A methionine sits in a loop of fumarate hydratase, flanked by glycines, offering a flexible, greasy side chain to any protein that approaches. The site around it includes the face of a helix and further loops that present an arginine, a glutamine and exposed backbone groups. Here a 68-residue minibinder was varied against that site, with each variant built on the best design so far, called the template. All structures and binding outcomes described below were predicted by computer, and none was measured in a laboratory.

Target sequence: MREIKYEEIVKSVKDMILYSATNLPKDAYKALEDAYKTEKSEVCKQVLKQILDNADIAANEARPLCQDTGLAVFFVKVGEDVKVVGGSLKKAINEGTEQGYKEGYLRASTCHWDTRANLKDEIGYNLPAVIHFDLVEGDVLDIEYAAKGGGSENVSRATVFAPAKGRKGIVEYVKQVISDAGPNPCPPLTVGVGIGGTFEKAVISSKHALFRELGSKNPDPVLESMEEELMVLLNNLGIGAMGMGGTNTVLGVHIEKNPCHIASLPVSVNVQCHSSRHMHIKL

Starting binder: SKDEKFKKLNMSFLELMHKHFGAQLSPGNKAELKRRMEQAIEDDPDLSLVDNHRIFMGIFERLYKEDQ

A model of the two together, with the target as the first chain:
Amino acid sequence: MREIKYEEIVKSVKDMILYSATNLPKDAYKALEDAYKTEKSEVCKQVLKQILDNADIAANEARPLCQDTGLAVFFVKVGEDVKVVGGSLKKAINEGTEQGYKEGYLRASTCHWDTRANLKDEIGYNLPAVIHFDLVEGDVLDIEYAAKGGGSENVSRATVFAPAKGRKGIVEYVKQVISDAGPNPCPPLTVGVGIGGTFEKAVISSKHALFRELGSKNPDPVLESMEEELMVLLNNLGIGAMGMGGTNTVLGVHIEKNPCHIASLPVSVNVQCHSSRHMHIKL
Amino acid sequence: SKDEKFKKLNMSFLELMHKHFGAQLSPGNKAELKRRMEQAIEDDPDLSLVDNHRIFMGIFERLYKEDQ
Repeated sequence: MREIKYEEIVKSVKDMILYSATNLPKDAYKALEDAYKTEKSEVCKQVLKQILDNADIAANEARPLCQDTGLAVFFVKVGEDVKVVGGSLKKAINEGTEQGYKEGYLRASTCHWDTRANLKDEIGYNLPAVIHFDLVEGDVLDIEYAAKGGGSENVSRATVFAPAKGRKGIVEYVKQVISDAGPNPCPPLTVGVGIGGTFEKAVISSKHALFRELGSKNPDPVLESMEEELMVLLNNLGIGAMGMGGTNTVLGVHIEKNPCHIASLPVSVNVQCHSSRHMHIKL
Repeated sequence: SKDEKFKKLNMSFLELMHKHFGAQLSPGNKAELKRRMEQAIEDDPDLSLVDNHRIFMGIFERLYKEDQ
């Protein structure tokens, strides 16, 4: 049994929120640099340079990458041999979230679904975090974090296809979702696709797919082929950086699969804008 | 100063968007769009490029409708 202190988790979560709010991850920065080098529109080449300059200023000045500082979203792998001492894991993550958002002067963005009243005085500052737990064998505590803004959430879509739609139907749907989104999610994008499971599993998978490192290959060769096909199709849409017309609409397409029911093919598409604010730690 | 770096970047980005989208507006509304965006950037020098774009597109769409 491995013991991990409650306060260590709170501090680690706070620190990852503070760091990722102002520092673009290396994989995203590299992907934007590569897009800049390959971009054929002179206007979008300038836009991509400005995006990189914004990231440099944010990091050097310790300023938020984006004023929509987002909801806190976590994917947590909890080893069966881990014991949190001094409190609960869920409470530690929420406490670290509140501390990080307060200390970083980030916005409290959670509200009641109906009245739209901010929850900062009822539940807590930018609380509750959206937390997805997965029990795994061993003694790891693995925390993935991303800040998710409204713009990219609002264009995300899910559906359930008949099985006969197949790969072609999925590819057409992803293209349709991104085409309909246009400039709104502030391209260039990371596109997450979840396939299969029950309806909610596909939706969760599409968001988790956004966490995969930009530039990495899918270990499933069929999915890798689909990702490569979609990269070409989506970049040929011509939406371009910030919707100003160019050859780089997406930085990456990441697909996660789940076993399907024999009568069902769920598909979900989630997006992340160019100012990706993700980080992962292993405690 | 640090505020001046973000303001300079935001003004440069505004010039690109204004050139690209503003051509679709009447001359009066093209000038109005720029004026509103310059004010927004003055009011918040730390405005991110994402928020700059969102505010710009919102104002642009409203002014485009007026010109129709």

In the starting model, the binder's first helix ran from target Arg63, along the target helix carrying Ile57, Asn54 and Gln50, to that methionine, Met244. The binder's third helix and the loop before it covered the area around target Cys66, Gln67 and Met242.

## Variant 1: R54Q

R54Q, in the binder's third helix, outperformed the starting design in silico and became the template. Binder Arg54 had formed a salt bridge with target Asp68, whereas the shorter, neutral glutamine only grazed target Gly151 and Cys186. Elsewhere, binder Phe13 reached target Met244, binder Asp51 settled against target Cys66, and binder Ser48 exchanged its contact with Cys66 for a hydrogen bond to the backbone of target Leu65.

A salt bridge has to repay the cost of taking its charges out of water. This one may have been worth less than the neighboring contacts that formed once it was gone.

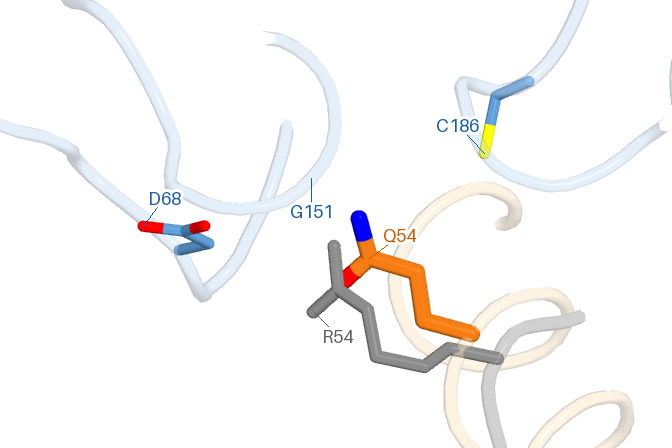
R54Q, with the old side chain in gray, the new one in orange, and target Asp68, Gly151 and Cys186 in blue. Here and below, any dashes link polar atoms that lie close in one sampled model; the text counts only contacts that most of the models share.

## Variant 2: F13H+S48E

F13H+S48E was inferior to the template by the score and was dropped. In the binder's first helix, His13 kept the phenylalanine's contacts with target Val47, Gln50 and Met242 and added a hydrogen bond to Gln50, but lost Met244. In the binder's loop, Glu48 replaced the serine's bond to target Leu65 with bonds to Gln67. Binder His53 also switched its hydrogen bond from the backbone of target Met242 to that of Pro183. The new polar contacts apparently did not compensate for what was lost, though neither mutation can be blamed separately.

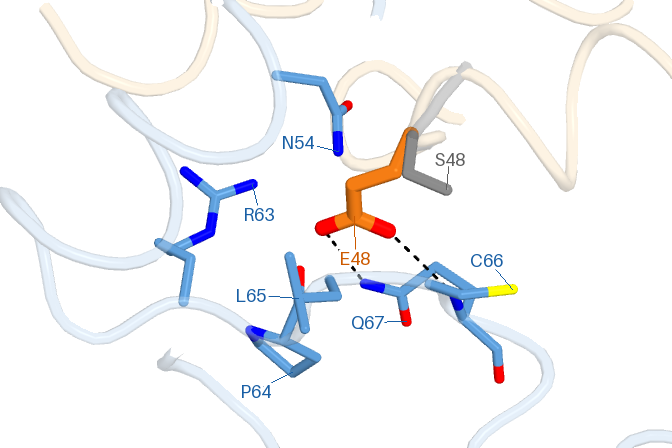
S48E beside target Asn54 and the loop from Arg63 to Gln67.

## Variant 3: M17F

M17F, in the first helix, was expected to enhance affinity and was carried forward. Both the old and new side chains rested on target Met244. Around them, binder His20 gained a hydrogen bond to the backbone of target Gly243, and binder Phe21 reached target Pro183. Binder Leu47 also met target Gln67, while a few contacts faded, including that of binder Phe13 with target Val47. Aromatic rings pair well with methionine, and a rigid ring plausibly gave Met244 a firmer seat.

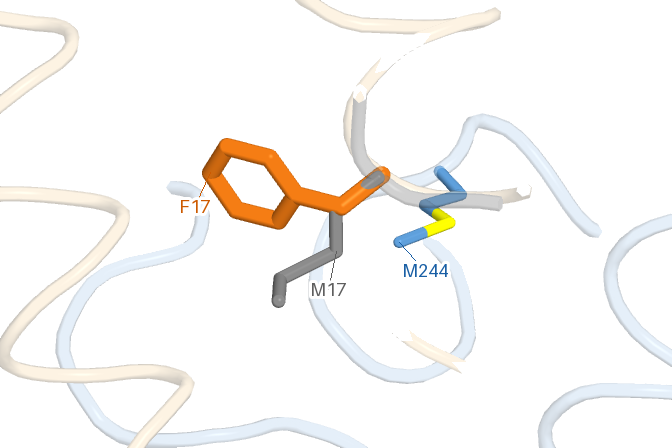
M17F next to target Met244.

## Variant 4: F6Y+F13V

With F6Y+F13V, both in the first helix, the design was far less likely to bind, by the model. Binder Tyr6 stayed against target Ile57 and Arg63 and added a hydrogen bond to the backbone of Pro64. Binder Val13 retained target Gln50 but no longer reached Met242 or Met244, and binder Phe21 lost Met244 too. The small valine is the likelier culprit, since it withdrew nonpolar surface from the methionines, but the paired mutations leave that unproven.

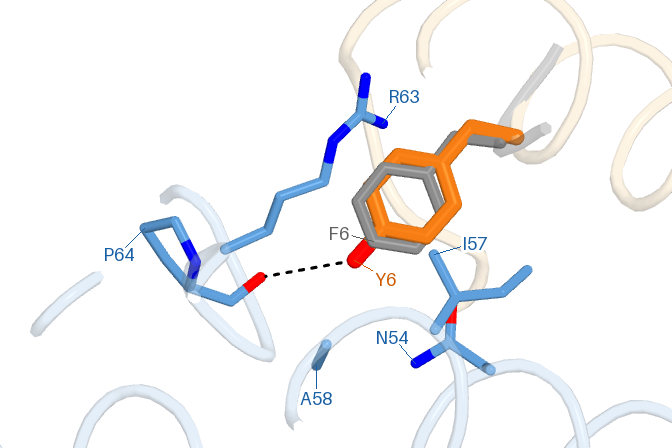
F6Y among target Asn54, Ile57, Ala58, Arg63 and Pro64.

## Variant 5: L49W

L49W, at the start of the third helix, underperformed in silico by a wide margin. Binder Leu49 had nestled among target Gln50, Ile51, Asn54 and Met242. Tryptophan touched the same residues and still made a hydrogen bond to Asn54, but contacts along the first helix changed: binder Leu9 lost target Asp53, binder Phe21 lost target Pro183, and binder His20 changed backbone partners. The pocket probably fitted leucine already, so the bulkier ring may have pushed the rest of the interface out of register.

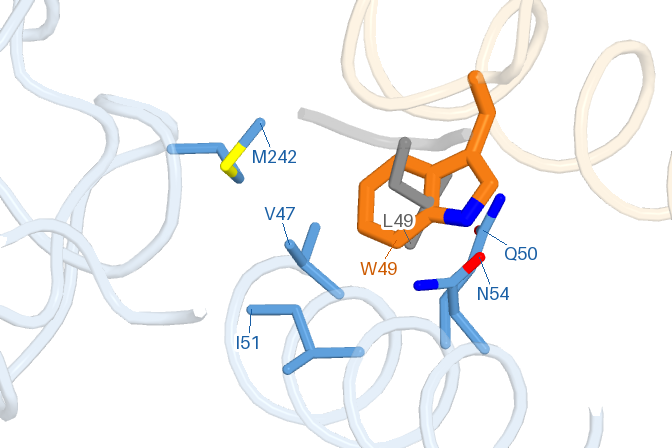
L49W surrounded by target Val47, Gln50, Ile51, Asn54 and Met242.

## Variant 6: H20T

H20T was expected to reduce affinity and was not kept. Near the end of the binder's first helix, His20 had touched target Met244 while hydrogen bonding to the backbone of Gly243. Threonine kept the methionine contact but lost the bond, and binder Phe21 slipped off target Pro183. Although threonine can form hydrogen bonds, it was presumably too short to make this one.

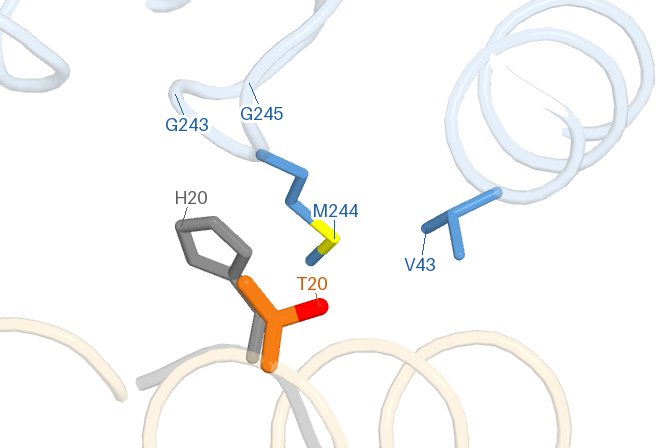
H20T near target Val43, Gly243, Met244 and Gly245.

## Variant 7: D46G+E61Q

D46G+E61Q was superior by the score, and both mutations joined R54Q and M17F in the template. In the binder's loop, Asp46 had formed a salt bridge with target Arg63, and Gly46 held the same arginine through a backbone hydrogen bond. In the third helix, the binder's Glu61 had only brushed target Asn184, whereas Gln61 hydrogen bonded to it.

Glycine's flexibility may have let the loop present its backbone to the arginine, and glutamine, unlike glutamate, can donate as well as accept side-chain hydrogen bonds. Either mutation, or both, could account for the gain.

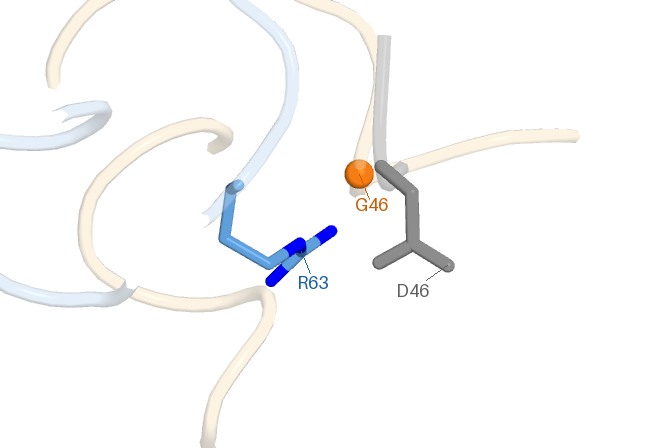
D46G beside target Arg63.

## Variant 8: F6R

F6R came out about level by the score, so the template stayed. Binder Phe6 had leaned on target Ile57, Ala58 and Arg63. The new arginine lay against Arg63, bringing like charges together, and hydrogen bonded to the backbone of target Pro64. Binder Lys5 also lost its salt bridge to target Glu61. The new bond may have offset these costs, or this end of the helix may simply be forgiving.

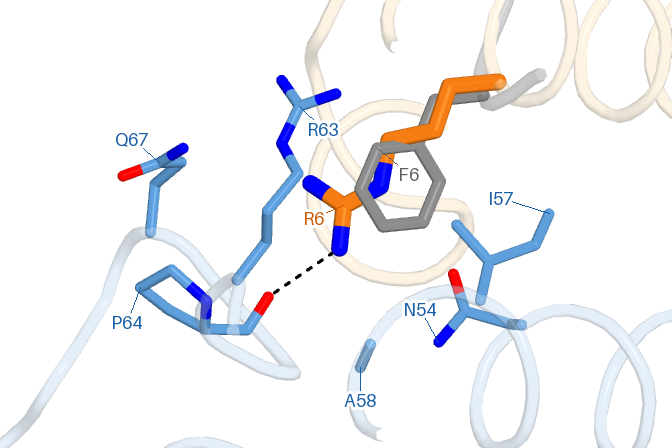
F6R with target Ile57, Ala58, Arg63, Pro64 and their neighbors.

## Variant 9: S12F

By the model, S12F made the design less likely to bind. Ser12, in the binder's first helix, had hydrogen bonded to target Gln50. Phenylalanine gave up that bond and lay across target Gln46 and Gln50. Both end in polar amides, which probably suited a small hydroxyl better than a large nonpolar ring.

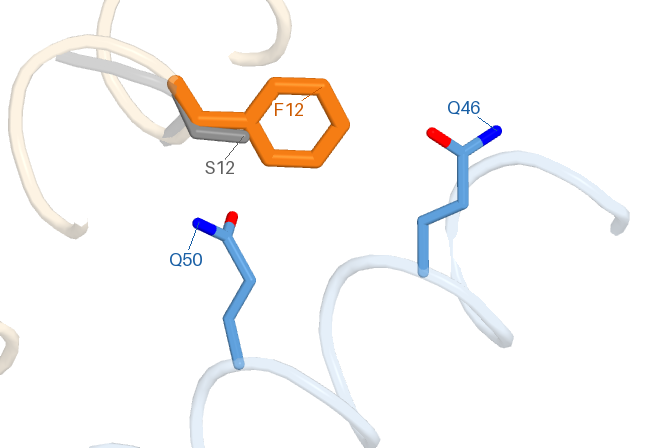
S12F facing target Gln46 and Gln50.

## Variant 10: L9K+S48E

L9K+S48E was far inferior by the score. Binder Leu9 had fitted against Gln50, Asp53, Asn54 and Ile57 on the target helix. Lysine only skimmed that surface and formed no salt bridge with Asp53. Binder Glu48 lost the serine's bond to the backbone of target Leu65 and made little contact in return. The backbone bonds from binder Gly46 to target Arg63 and from binder Leu49 to target Asn54 also disappeared. Both regions seem to have loosened, so the loss cannot be assigned to one mutation.

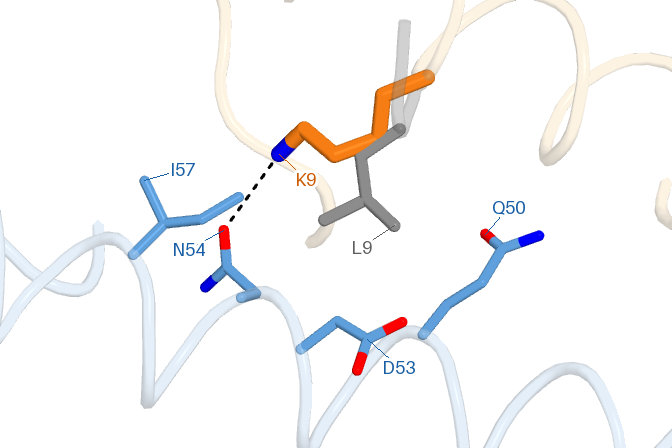
L9K opposite target Gln50, Asp53, Asn54 and Ile57.

## Variant 11: N10S

N10S was expected to leave affinity essentially unchanged and was not adopted. Neither asparagine nor serine at this first-helix position made steady contact with the target, which likely explains the indifference. Nearby, binder Leu16 gained target Val47 while binder Ser12 lost its bond to target Gln50. That suggests the missing hydrogen bond was not the whole explanation for S12F.

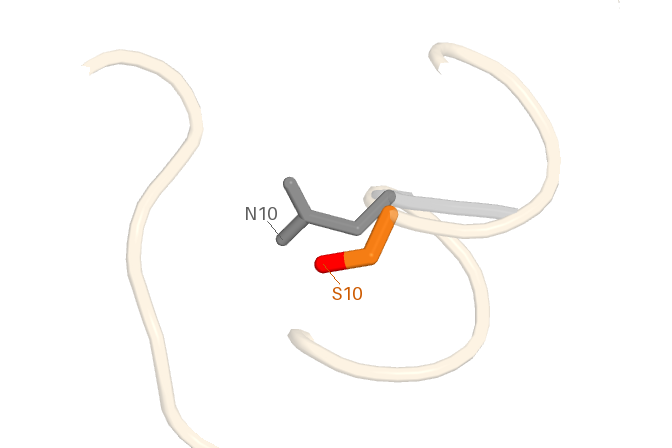
N10S, with no target residue close enough to be drawn.

## Variant 12: F21R

F21R underperformed the template in silico. At the end of the binder's first helix, Phe21 had covered target Gly243 and Met244. Arginine hydrogen bonded to the backbone of Gly243 but left the methionine, and binder Phe13 lost its hold on Met244 as well. A polar bond was apparently a poor exchange for nonpolar cover at this loop.

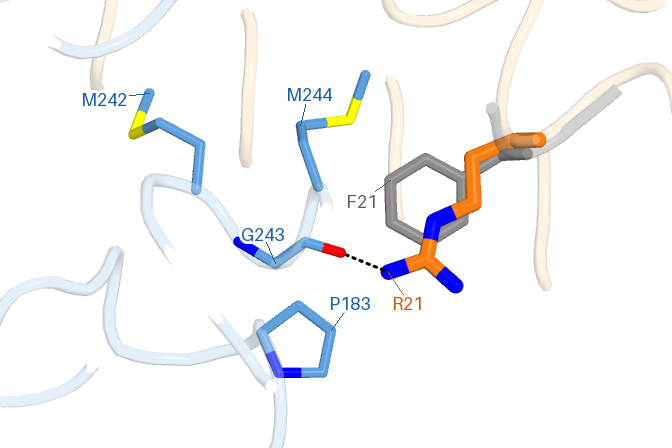
F21R beside target Pro183, Met242, Gly243 and Met244.

## Variant 13: F13L

F13L was expected to reduce affinity sharply. Binder Phe13 had spanned target Gln50, Met242 and Met244, linking the target's helix to its methionine loop. Leucine reached only Met242, and binder Ser12 lost its bond to target Gln50. Because this mutation came alone, it is the clearest evidence that hydrophobicity was not enough here: the position appears to need the reach and flat face of a ring.

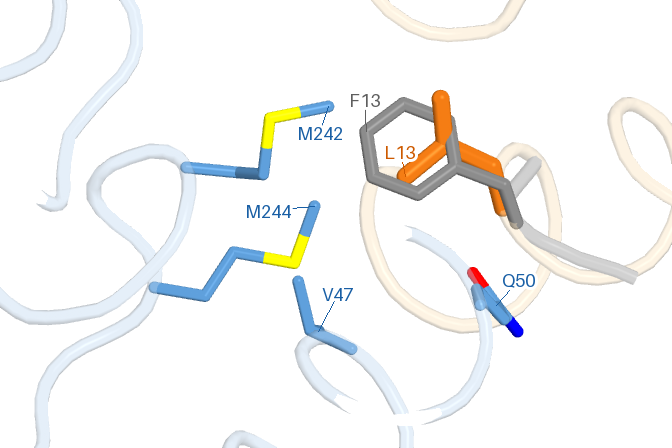
F13L among target Val47, Gln50, Met242 and Met244.

## Variant 14: F6L+F13Y

F6L+F13Y roughly matched the template in silico and did not replace it. Binder Leu6 kept target Ile57 and Arg63 but lost Ala58, and binder Gly46 lost its bond to Arg63. Binder Tyr13 preserved the span across target Gln50, Met242 and Met244 and added Val47. The result fits a tolerant position 6 and a need for a large ring at position 13, although opposing effects could have cancelled.

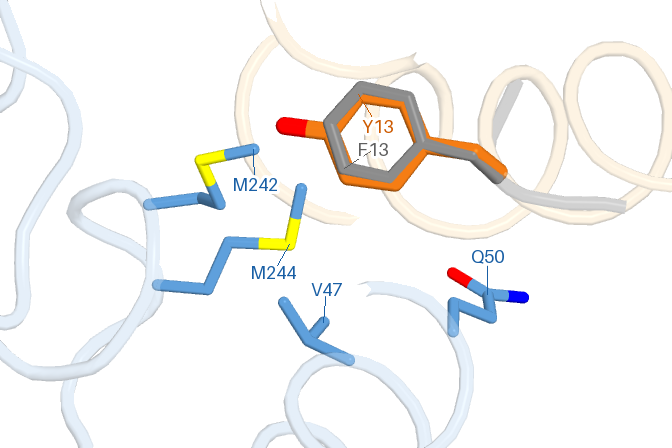
F13Y with target Val47, Gln50, Met242 and Met244.

## Variant 15: L9T

L9T left the design much less likely to bind, by the model. The leucine's contacts with target Gln50, Asp53, Asn54 and Ile57 vanished, and binder Thr9 instead lay loosely near target Arg63 and Pro64, pointing to a shift of the whole binder. Far from the mutation, binder Phe21 lost target Met244 and binder Gln61 lost target Asn184. Threonine is shorter, more polar and less comfortable in a helix, so it probably could not anchor the binder as leucine had.

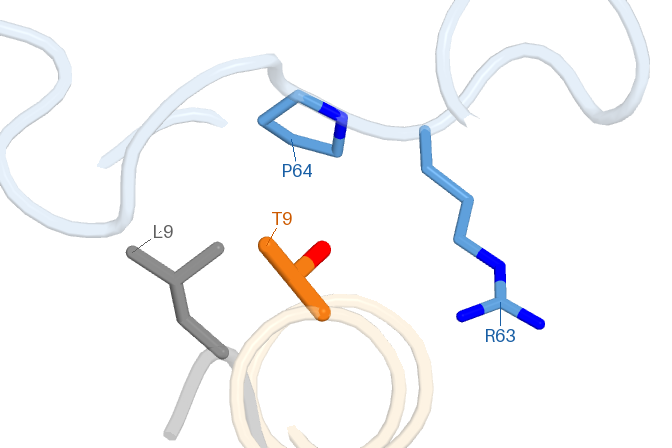
L9T near target Arg63 and Pro64, with the old binder laid onto the new pose.

## Variant 16: L9E

By the score, L9E was far inferior to the template. Glutamate lost the leucine's fit along the target helix and placed a negative charge near target Asp53, while binder Lys5 came away from target Ile57. Repulsion may have contributed. However, the positive and neutral replacements had also fared badly, the former in a paired variant, so the simplest shared explanation is the loss of leucine's nonpolar bulk.

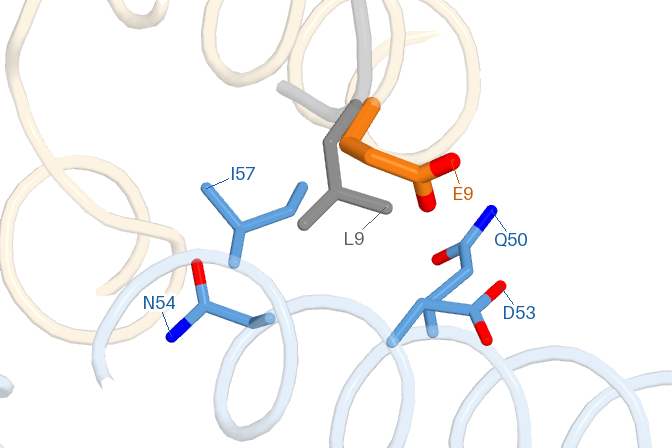
L9E facing target Gln50, Asp53, Asn54 and Ile57.

## Variant 17: L47H

With L47H, the design was about as likely to bind as before, by the model, and the template was retained. Leucine and histidine at this binder loop position both rested against target Gln67, and binder Val50 picked up target Cys186. The Gln67 contact seems to depend little on which of these side chains supplies it.

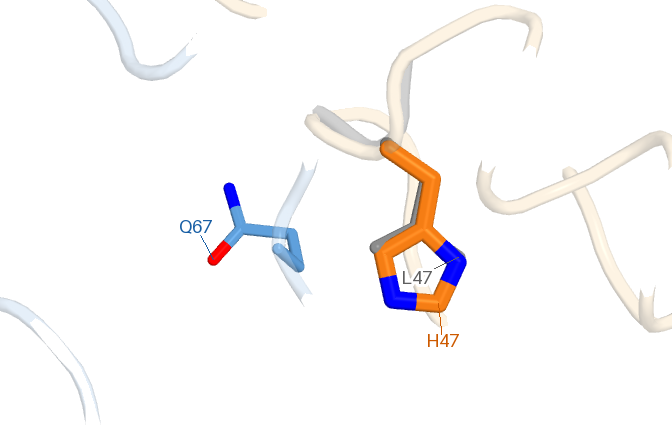
L47H next to target Gln67.

## The resulting design

The best design overall was variant 7, carrying M17F+D46G+R54Q+E61Q. It was far superior to the starting binder by the score, and its interface was predicted with confidence.

Final binder: SKDEKFKKLNMSFLELFHKHFGAQLSPGNKAELKRRMEQAIEDDPGLSLVDNHQIFMGIFQRLYKEDQ

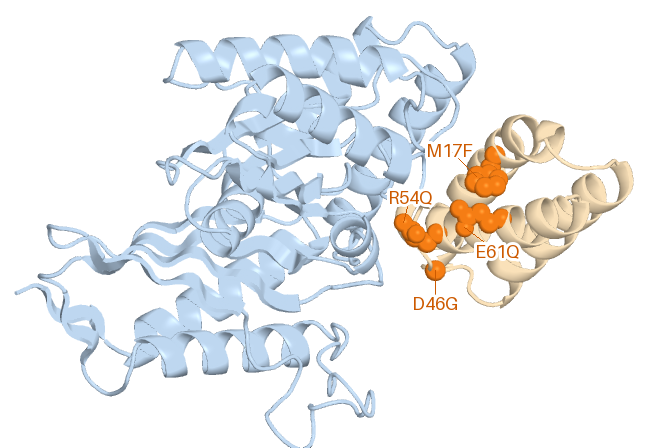
The whole final complex, with the target in pale blue, the binder in pale orange and the side chains that differ from the start as orange spheres.

## What this target wants from a binder

The predictions favored a closely fitted nonpolar center at binder positions 9, 13 and 49. That meant leucine at 9 against the target helix, a large aromatic ring at 13 bridging target Gln50, Met242 and Met244, and leucine rather than tryptophan at 49. Every one of the largest predicted losses involved one of these positions.

Around target Met244, the model preferred rings, with binder Phe17, His20 and Phe21 each ranking above the alternative tried. At the polar margins it favored uncharged binder residues: Ser12 at target Gln50, Gln54 near target Asn184 and Cys186, and, tested only together, Gly46 at target Arg63 and Gln61 at target Asn184. Salt bridges were given up along the way, so they need not be preserved for their own sake. Binder positions 6, 10 and 47 appeared to leave room for variation.

On the binder, the predictions argued against polar or charged residues at 9, smaller aliphatic ones at 13, extra bulk at 12 or 49, and arginine at 21. Glutamate at 48 also deserves caution, since it appeared only in variants that underperformed, although it was never tested alone.